# A minibinder against a catfish fatty-acid binding protein

A phenylalanine on the target's first helix lay at the heart of the site, between an open hydrophobic surface and the edges of a β-sheet. The target was a cytosolic fatty-acid binding protein domain-containing protein from Siluroidei. All structures and binding effects described here were predicted by computation, not measured.

Target sequence: MEAFFASWKFVKCENFDDYLKAIGLNDELRSIANVIKPVFTFSQEDDIVVIKTQTVINEHESRFRLGEEFDDKANDGRVCKTIITLDGDKLIQVQKWDSSEATTVREIQDGKLIMVRKCSFVNKTEGL

Starting binder: PNFAFSALFILEQLAELFKKELKKNPNDEKIRKRLEKAMAAIEKAKKKLASMLVTEPEEFEREQ

A model of the two together, with the target as the first chain:
């Protein structure tokens, strides 16, 4: 768990701008979007893990114990049931809402935080 | 390529920004149009993510 205790900044790549174009952002909106740089900070206070997300616009903080379910907000503001566990070197986040589930796997590779998200159901717009 | 997690987060941040600006200037049509375009992009990104079961790895670099 200690390897995750740092501040982590999203590494933007050339394909990210192409993705924003594909979903319909014009040049002006893409310019604004490309200035938004989320920073994730992992820390621990006793047995409480704290994940803070910061941008120039706002700040959000999640506080939890590993293996204990808690309420958290998804990116769209929807409250979901979340559990975060440590499986070897990997931090496993499972979020549940309605009949949907999303799994996010984080690990440290060569000093970088690598994140992959997997959804366990299909074709449900509310299930993100 | 799939940046759905980071893209949705950033798009939601754009919408939040424009909602705040619109509160300050409720009759500004330029801000309202920006918000509408951001919300449309959010819906497109959500639909794309829902049709994809696994995202490509997204990388974050240590700041400190």
């Amino acid at each position: 768990m200690e390897a995750f205790f740092a501040s982590w900044k999203f590494v933007k790549c050339e394909n990210f701008d192409d993705y924003l174009k594909a979903i319909g952002l014009n040049d002006e909106l893409r310019s604004i979007a490309n200035v938004i740089k989320p920073v994730f900070t992992f820390s621990q206070e006793d047995d409480i893990v704290v994940i803070k997300t910061q941008t120039v616009i706002n700040e959000h903080e999640s506080r939890f114990r590993l293996g204990e379910e808690f309420d958290d907000k998804a990116n769209d503001g929807r409250v979901c049931k979340t559990i975060i566990t440590l499986d070897g070197d990997k931090l496993i986040q499972v979020q549940k809402w309605d009949s949907s589930e999303a799994t996010t796997v984080r690990e440290i590779q060569d000093g970088k935080l690598i994140m992959v998200r997997k959804c366990s159901f299909v074709n449900k717009t509310e299930g993100l | 390529p799939n940046f759905a997690f980071s893209a949705l987060f950033i798009l939601e941040q754009l919408a939040e920004l424009f909602k705040k600006e619109l509160k300050k200037n409720p009759n500004d049509e330029k801000i309202r149009k920006r918000l509408e375009k951001a919300m449309a992009a959010i819906e497109k990104a959500k639909k794309k993510l829902a049709s994809m079961l696994v995202t490509e790895p997204e990388e974050f670099e240590r700041e400190q």

The 64-residue binder laid its first helix across that phenylalanine, target F16, and slotted its C-terminal strand between target strands. Each trial mutated the running best and was compared with it.

## The C-terminal strand and tail

Trial 1 introduced E61D on the binder strand, where the glutamate had touched target V11 and formed a backbone hydrogen bond with target K9. Predicted affinity was essentially unchanged. Aspartate kept both contacts and took over binder E59's salt bridge to target K112, probably an even trade.

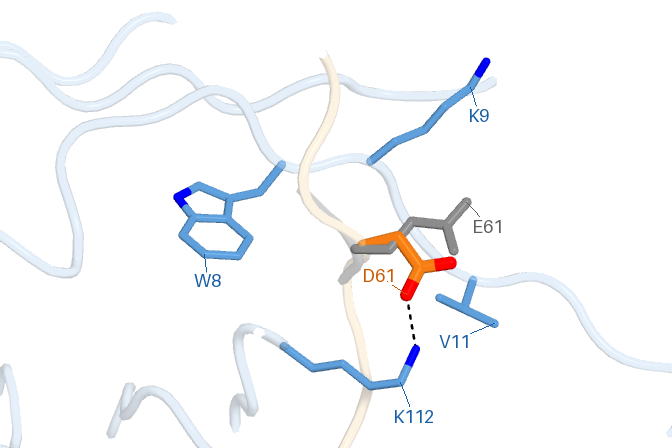
E61D near target K9, V11 and K112, with the old side chain gray, the new one orange and target residues blue. These views use one predicted model apiece and draw its polar contacts as dashes; the text follows the consensus of the predictions, so the two can differ.

In trial 2, F60L replaced a ring nestled among target W8, K9, F10, F40, L113 and M115. Predicted affinity held steady. Leucine lost target F10 and M115 but retained the rest, suggesting that a smaller hydrophobic side chain sufficed.

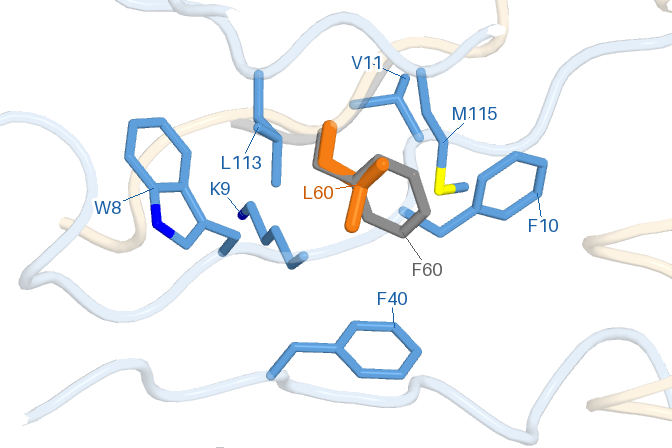
F60L among target W8, F10, F40, L113 and M115.

Trial 3 tested E63V in the binder's tail, which had contacted target S7 and V39. There was no appreciable change in predicted affinity. Valine exchanged target V39 for W8 and K9 while preserving a backbone hydrogen bond to S7, which may have mattered more than the side chain.

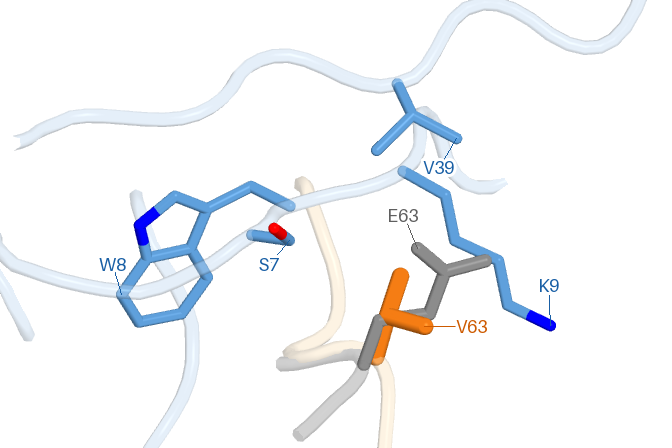
E63V beside target S7, W8, K9 and V39.

## The first helix and the chain ends

Trial 4 combined L11W/E63S. The helix leucine had rested against target I23 and L25, and the tail glutamate against S7 and V39. Predicted affinity stayed about level. Tryptophan added target G24, L29 and a hydrogen bond to the I23 backbone, while serine kept only S7. The pose shifted and other helix contacts were lost, perhaps offsetting the gains.

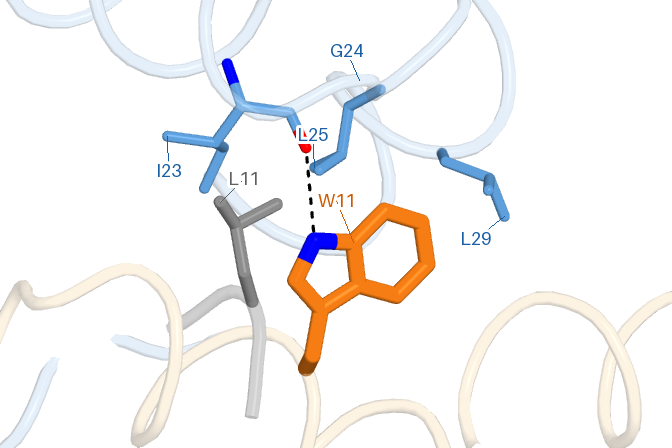
L11W against target I23, G24, L25 and L29.

Trial 5 made S6Y on the first helix, where serine had touched only target F10. Predicted affinity rose, and this became the running best. Tyrosine reached target F16 and P38 as well, so its ring probably filled hydrophobic space that serine had left empty.

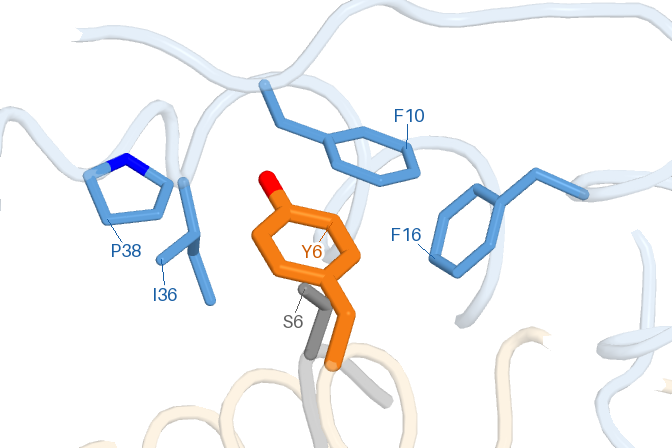
S6Y among target F10, F16, I36 and P38.

With E63D, trial 6 shortened the tail glutamate lying against target S7 and V39. Predicted affinity scarcely moved. Aspartate retained those neighbors and the backbone bond and added target K9, again suggesting a permissive position.

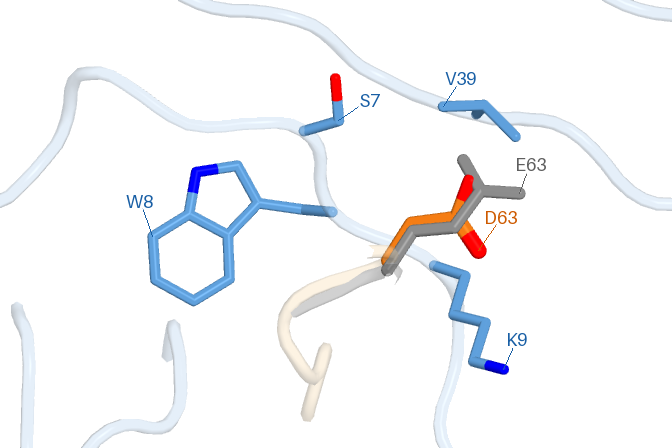
E63D beside target S7, K9 and V39.

Trial 7 enlarged two helix residues through A7Y/Q13W. Alanine had faced target Y19, while glutamine had touched I36 and hydrogen-bonded to target T55 and N58. Predicted affinity fell sharply, and the binder could not be placed reliably. Crowding or lost hydrogen bonds were plausible causes, but neither mutation was isolated.

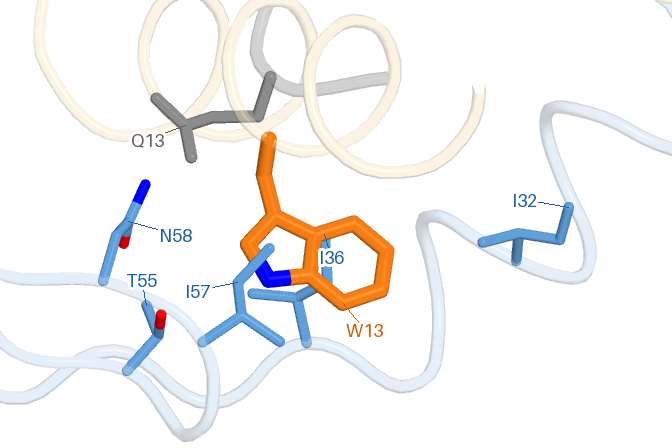
Q13W near target I36, T55, I57 and N58.

## The N-terminal loop and the strand

Trial 8 paired F3M/E58R. The loop phenylalanine had contacted target F10, C13, N15 and F16, and the strand glutamate had formed a backbone bond with target M115. Predicted affinity was lower. Methionine traded target F10 for Y19, while arginine kept the backbone bond and touched F10. A positive charge near target R117 may have been unfavorable, although the contacts did not establish a cause.

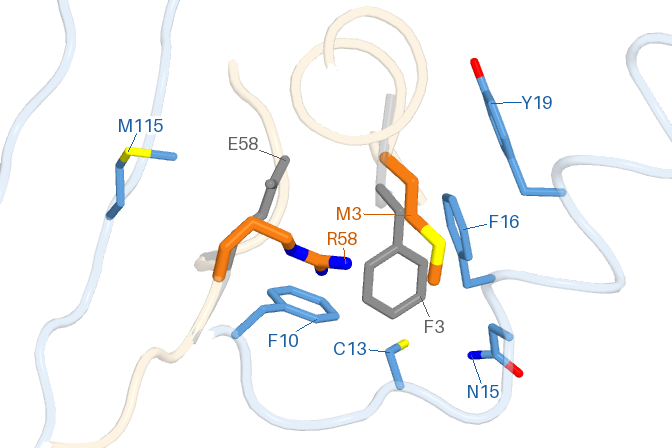
F3M/E58R with target F10, C13, N15, F16, Y19 and M115.

Trial 9 introduced L53P/F60Y. The leucine, just before the strand, had only grazed target R117, K118 and C119, whereas the phenylalanine occupied the pocket around W8 and F40. Predicted affinity was higher, and both mutations were carried forward. Proline formed a backbone bond with target C119, and tyrosine kept the same pocket neighbors. Proline may have steadied the entry to the strand, but the individual contributions were unresolved.

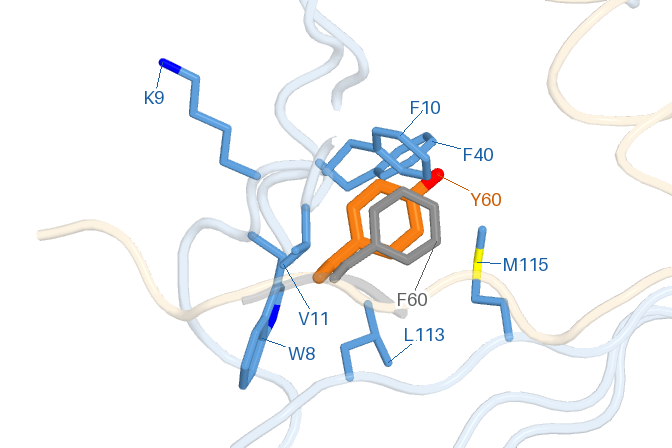
F60Y among target W8, F10, F40, L113 and M115.

## The helix face and strand ends

In trial 10, L14M/T55S altered a helix leucine touching target I32, A33 and I36 and a strand threonine hydrogen-bonded to the target R117 backbone. Predicted affinity remained about the same. Methionine additionally reached target L29 and serine kept the bonds, so both substitutions apparently preserved the local chemistry.

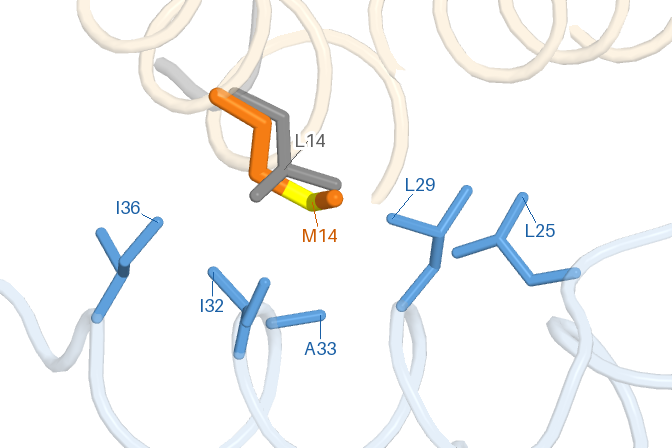
L14M against target L29, I32, A33 and I36.

Trial 11 placed R62P at the end of the strand, where arginine had touched target A6 and W8. No real difference in predicted affinity followed. Proline retained only W8, implying that the long, charged side chain contributed little.

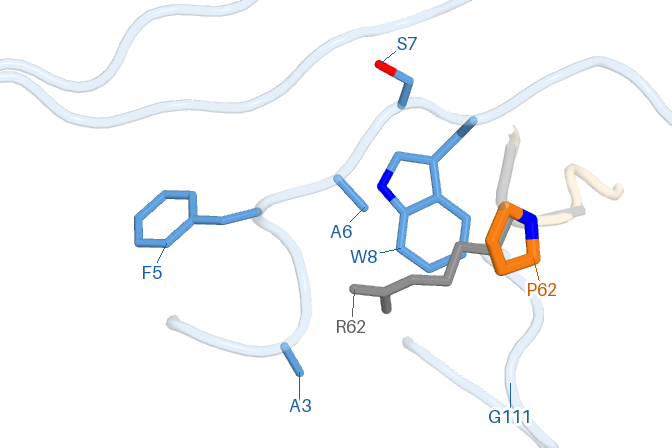
R62P near target A6, S7 and W8.

The mutations in trial 12, F9L/L14Q, both lay on the first helix. Phenylalanine had contacted target P38, T53, T55 and N75, and leucine had covered I32, A33 and I36. Predicted affinity dropped steeply, with no dependable binding pose. A lost ring and a polar amide on a hydrophobic patch could each have contributed.

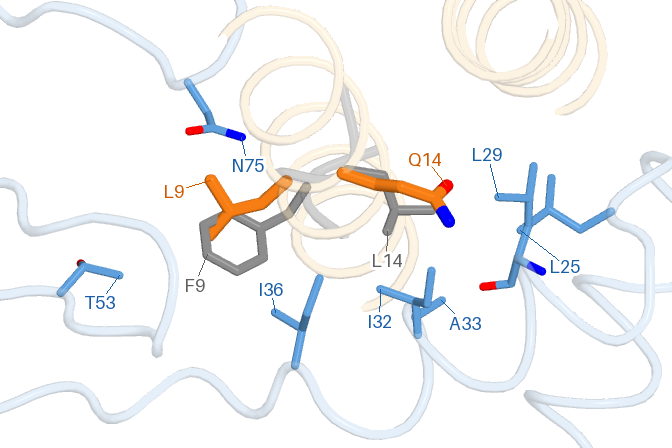
F9L/L14Q, overlaid on the earlier design's pose, with target I32, A33, I36, T53 and N75.

Trial 13 tested F9L/L11F, replacing the same phenylalanine and a leucine that touched target L25. Predicted affinity was much lower. Binder L9 retained only target P38, although F11 gained L20 and I23. Because position 11 had accommodated tryptophan and both F9L variants fared poorly, loss of the ring at position 9 was the likelier cause.

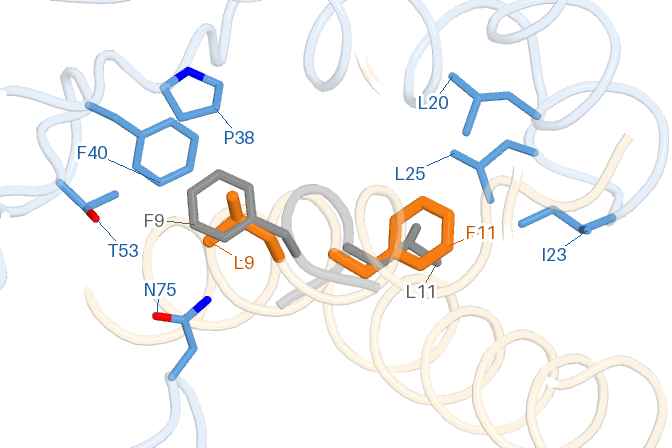
F9L/L11F with target L20, I23, L25, P38, T53 and N75.

## The region around the target's first helix

Trial 14 combined F3P/P57E. The loop phenylalanine had touched target N15, F16 and Y19, and the strand proline had rested on target V116. Predicted affinity rose substantially, making this the running best. Binder P3 contacted target C13, N15 and Y19, binder P1 engaged E14 and N15, and binder E57 formed a backbone bond with target E14. Unlike proline, glutamate has a backbone NH and may have improved strand pairing, while the new proline may have ordered the N-terminus. Neither was tested alone.

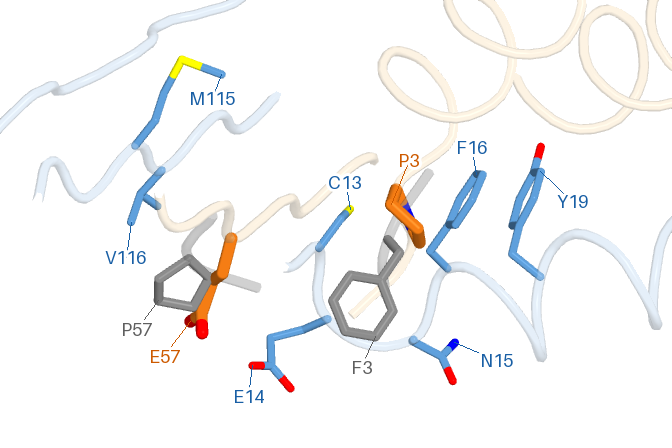
F3P/P57E with target C13, E14, N15, F16, Y19 and V116.

In trial 15, A7Q lengthened the helix alanine lying against target F16 and Y19. A large fall in predicted affinity resulted. Glutamine added target L20, I23 and a hydrogen bond to the Y19 backbone, but binder P1 and P3 lost contacts. The space probably suited only a small side chain, consistent with the earlier A7Y variant.

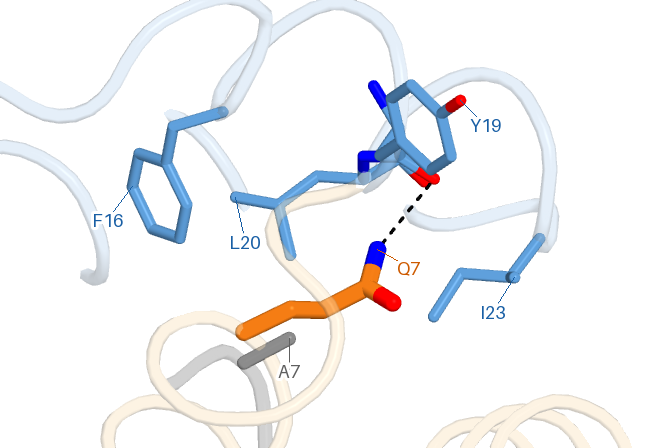
A7Q against target F16, Y19, L20 and I23.

## The strand and the middle of the helix

Trial 16 used E61Q to neutralize the strand glutamate that touched target V11 and paired with the K9 backbone. Predicted affinity was effectively the same. Glutamine reproduced both contacts, suggesting that the charge was dispensable.

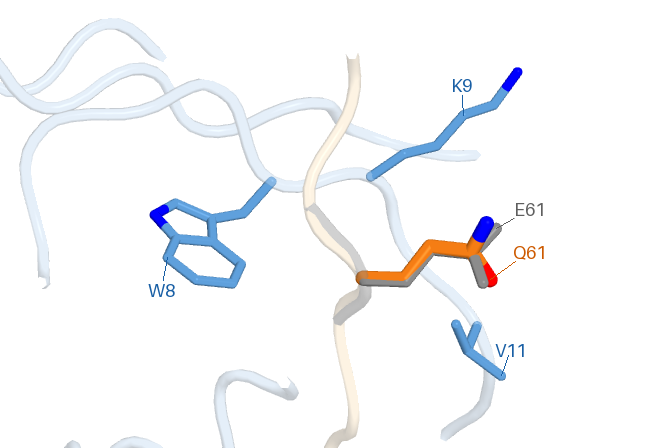
E61Q beside target W8, K9 and V11.

Trial 17 made F9Y/V54Q. The helix phenylalanine had contacted target P38, N75 and D76, and the strand valine had touched target C119 and bonded to its backbone. Predicted affinity fell. Tyrosine exchanged target N75 and D76 for T53 and T55, while glutamine kept only the backbone bond. Either a repositioned ring or the loss of a strand-favoring valine could have been responsible.

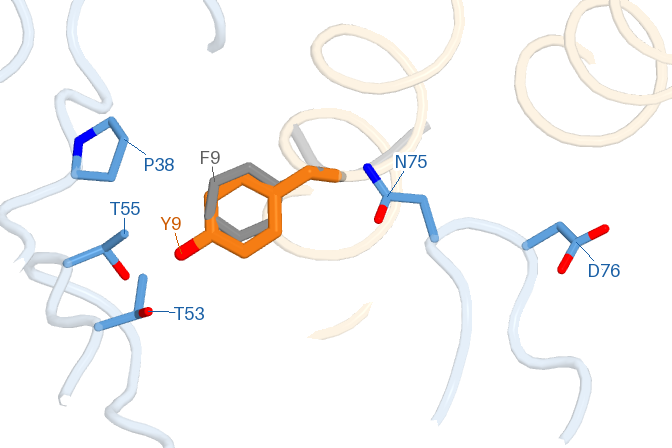
F9Y among target P38, T53, T55, N75 and D76.

Trial 18 paired Q13E/E61Q. The helix glutamine had touched target I36 and I57 and hydrogen-bonded to target T55 and N58, while the strand glutamate lay by K9 and V11. Predicted affinity showed little change. Binder E13 lost the isoleucine contacts but kept the hydrogen bonds, which were probably the more important feature, and Q61 behaved as before.

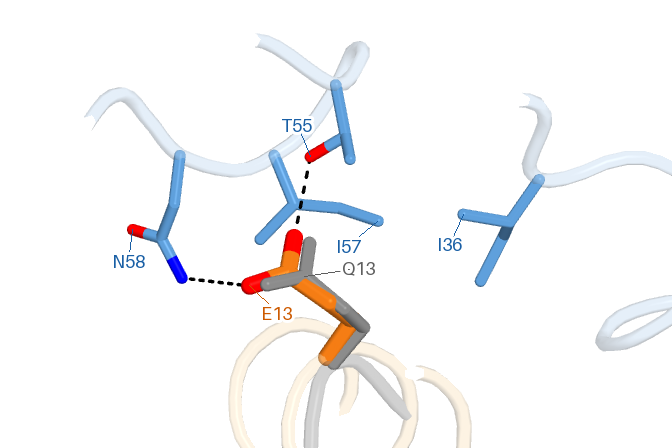
Q13E near target I36, T55, I57 and N58.

## The complete interface

The best design came from trial 14 and carried F3P/S6Y/L53P/P57E/F60Y. Its predicted affinity was far higher than that of the starting binder, and its interface was modelled with confidence.

Final binder: PNPAFYALFILEQLAELFKKELKKNPNDEKIRKRLEKAMAAIEKAKKKLASMPVTEEEEYEREQ

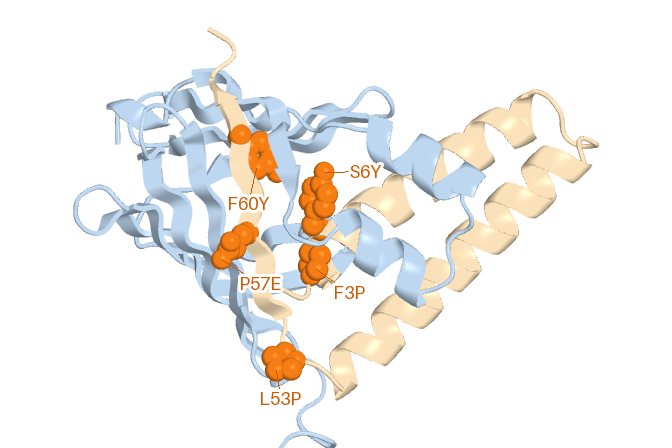
The final complex, with the target pale blue, the binder pale orange and side chains that differ from the start as orange spheres.

The predictions favored a helix with closely fitted side chains. Binder position 6 benefited from an aromatic ring against target F10, F16 and P38, while position 7 suited alanine against F16 and Y19. Phenylalanine was best retained at position 9, although it was only replaced alongside other mutations. Position 14 accepted leucine or methionine against target I32, A33 and I36, and position 13 accepted glutamine or glutamate bonding to target T55 and N58.

The strand appeared to rely on backbone pairing, with a hydrophobic or aromatic residue at binder position 60 beside target W8 and F40. Proline at 3 with glutamate at 57, and proline at 53 with tyrosine at 60, were favored as pairs. Positions 61 to 63 tolerated changes without predicted gain. The clearest things to avoid were a larger residue at 7 and leucine at 9. On weaker evidence from paired mutations, the predictions also disfavored tryptophan at 13, glutamine at 14 or 54, tyrosine at 9, and methionine at 3 with arginine at 58.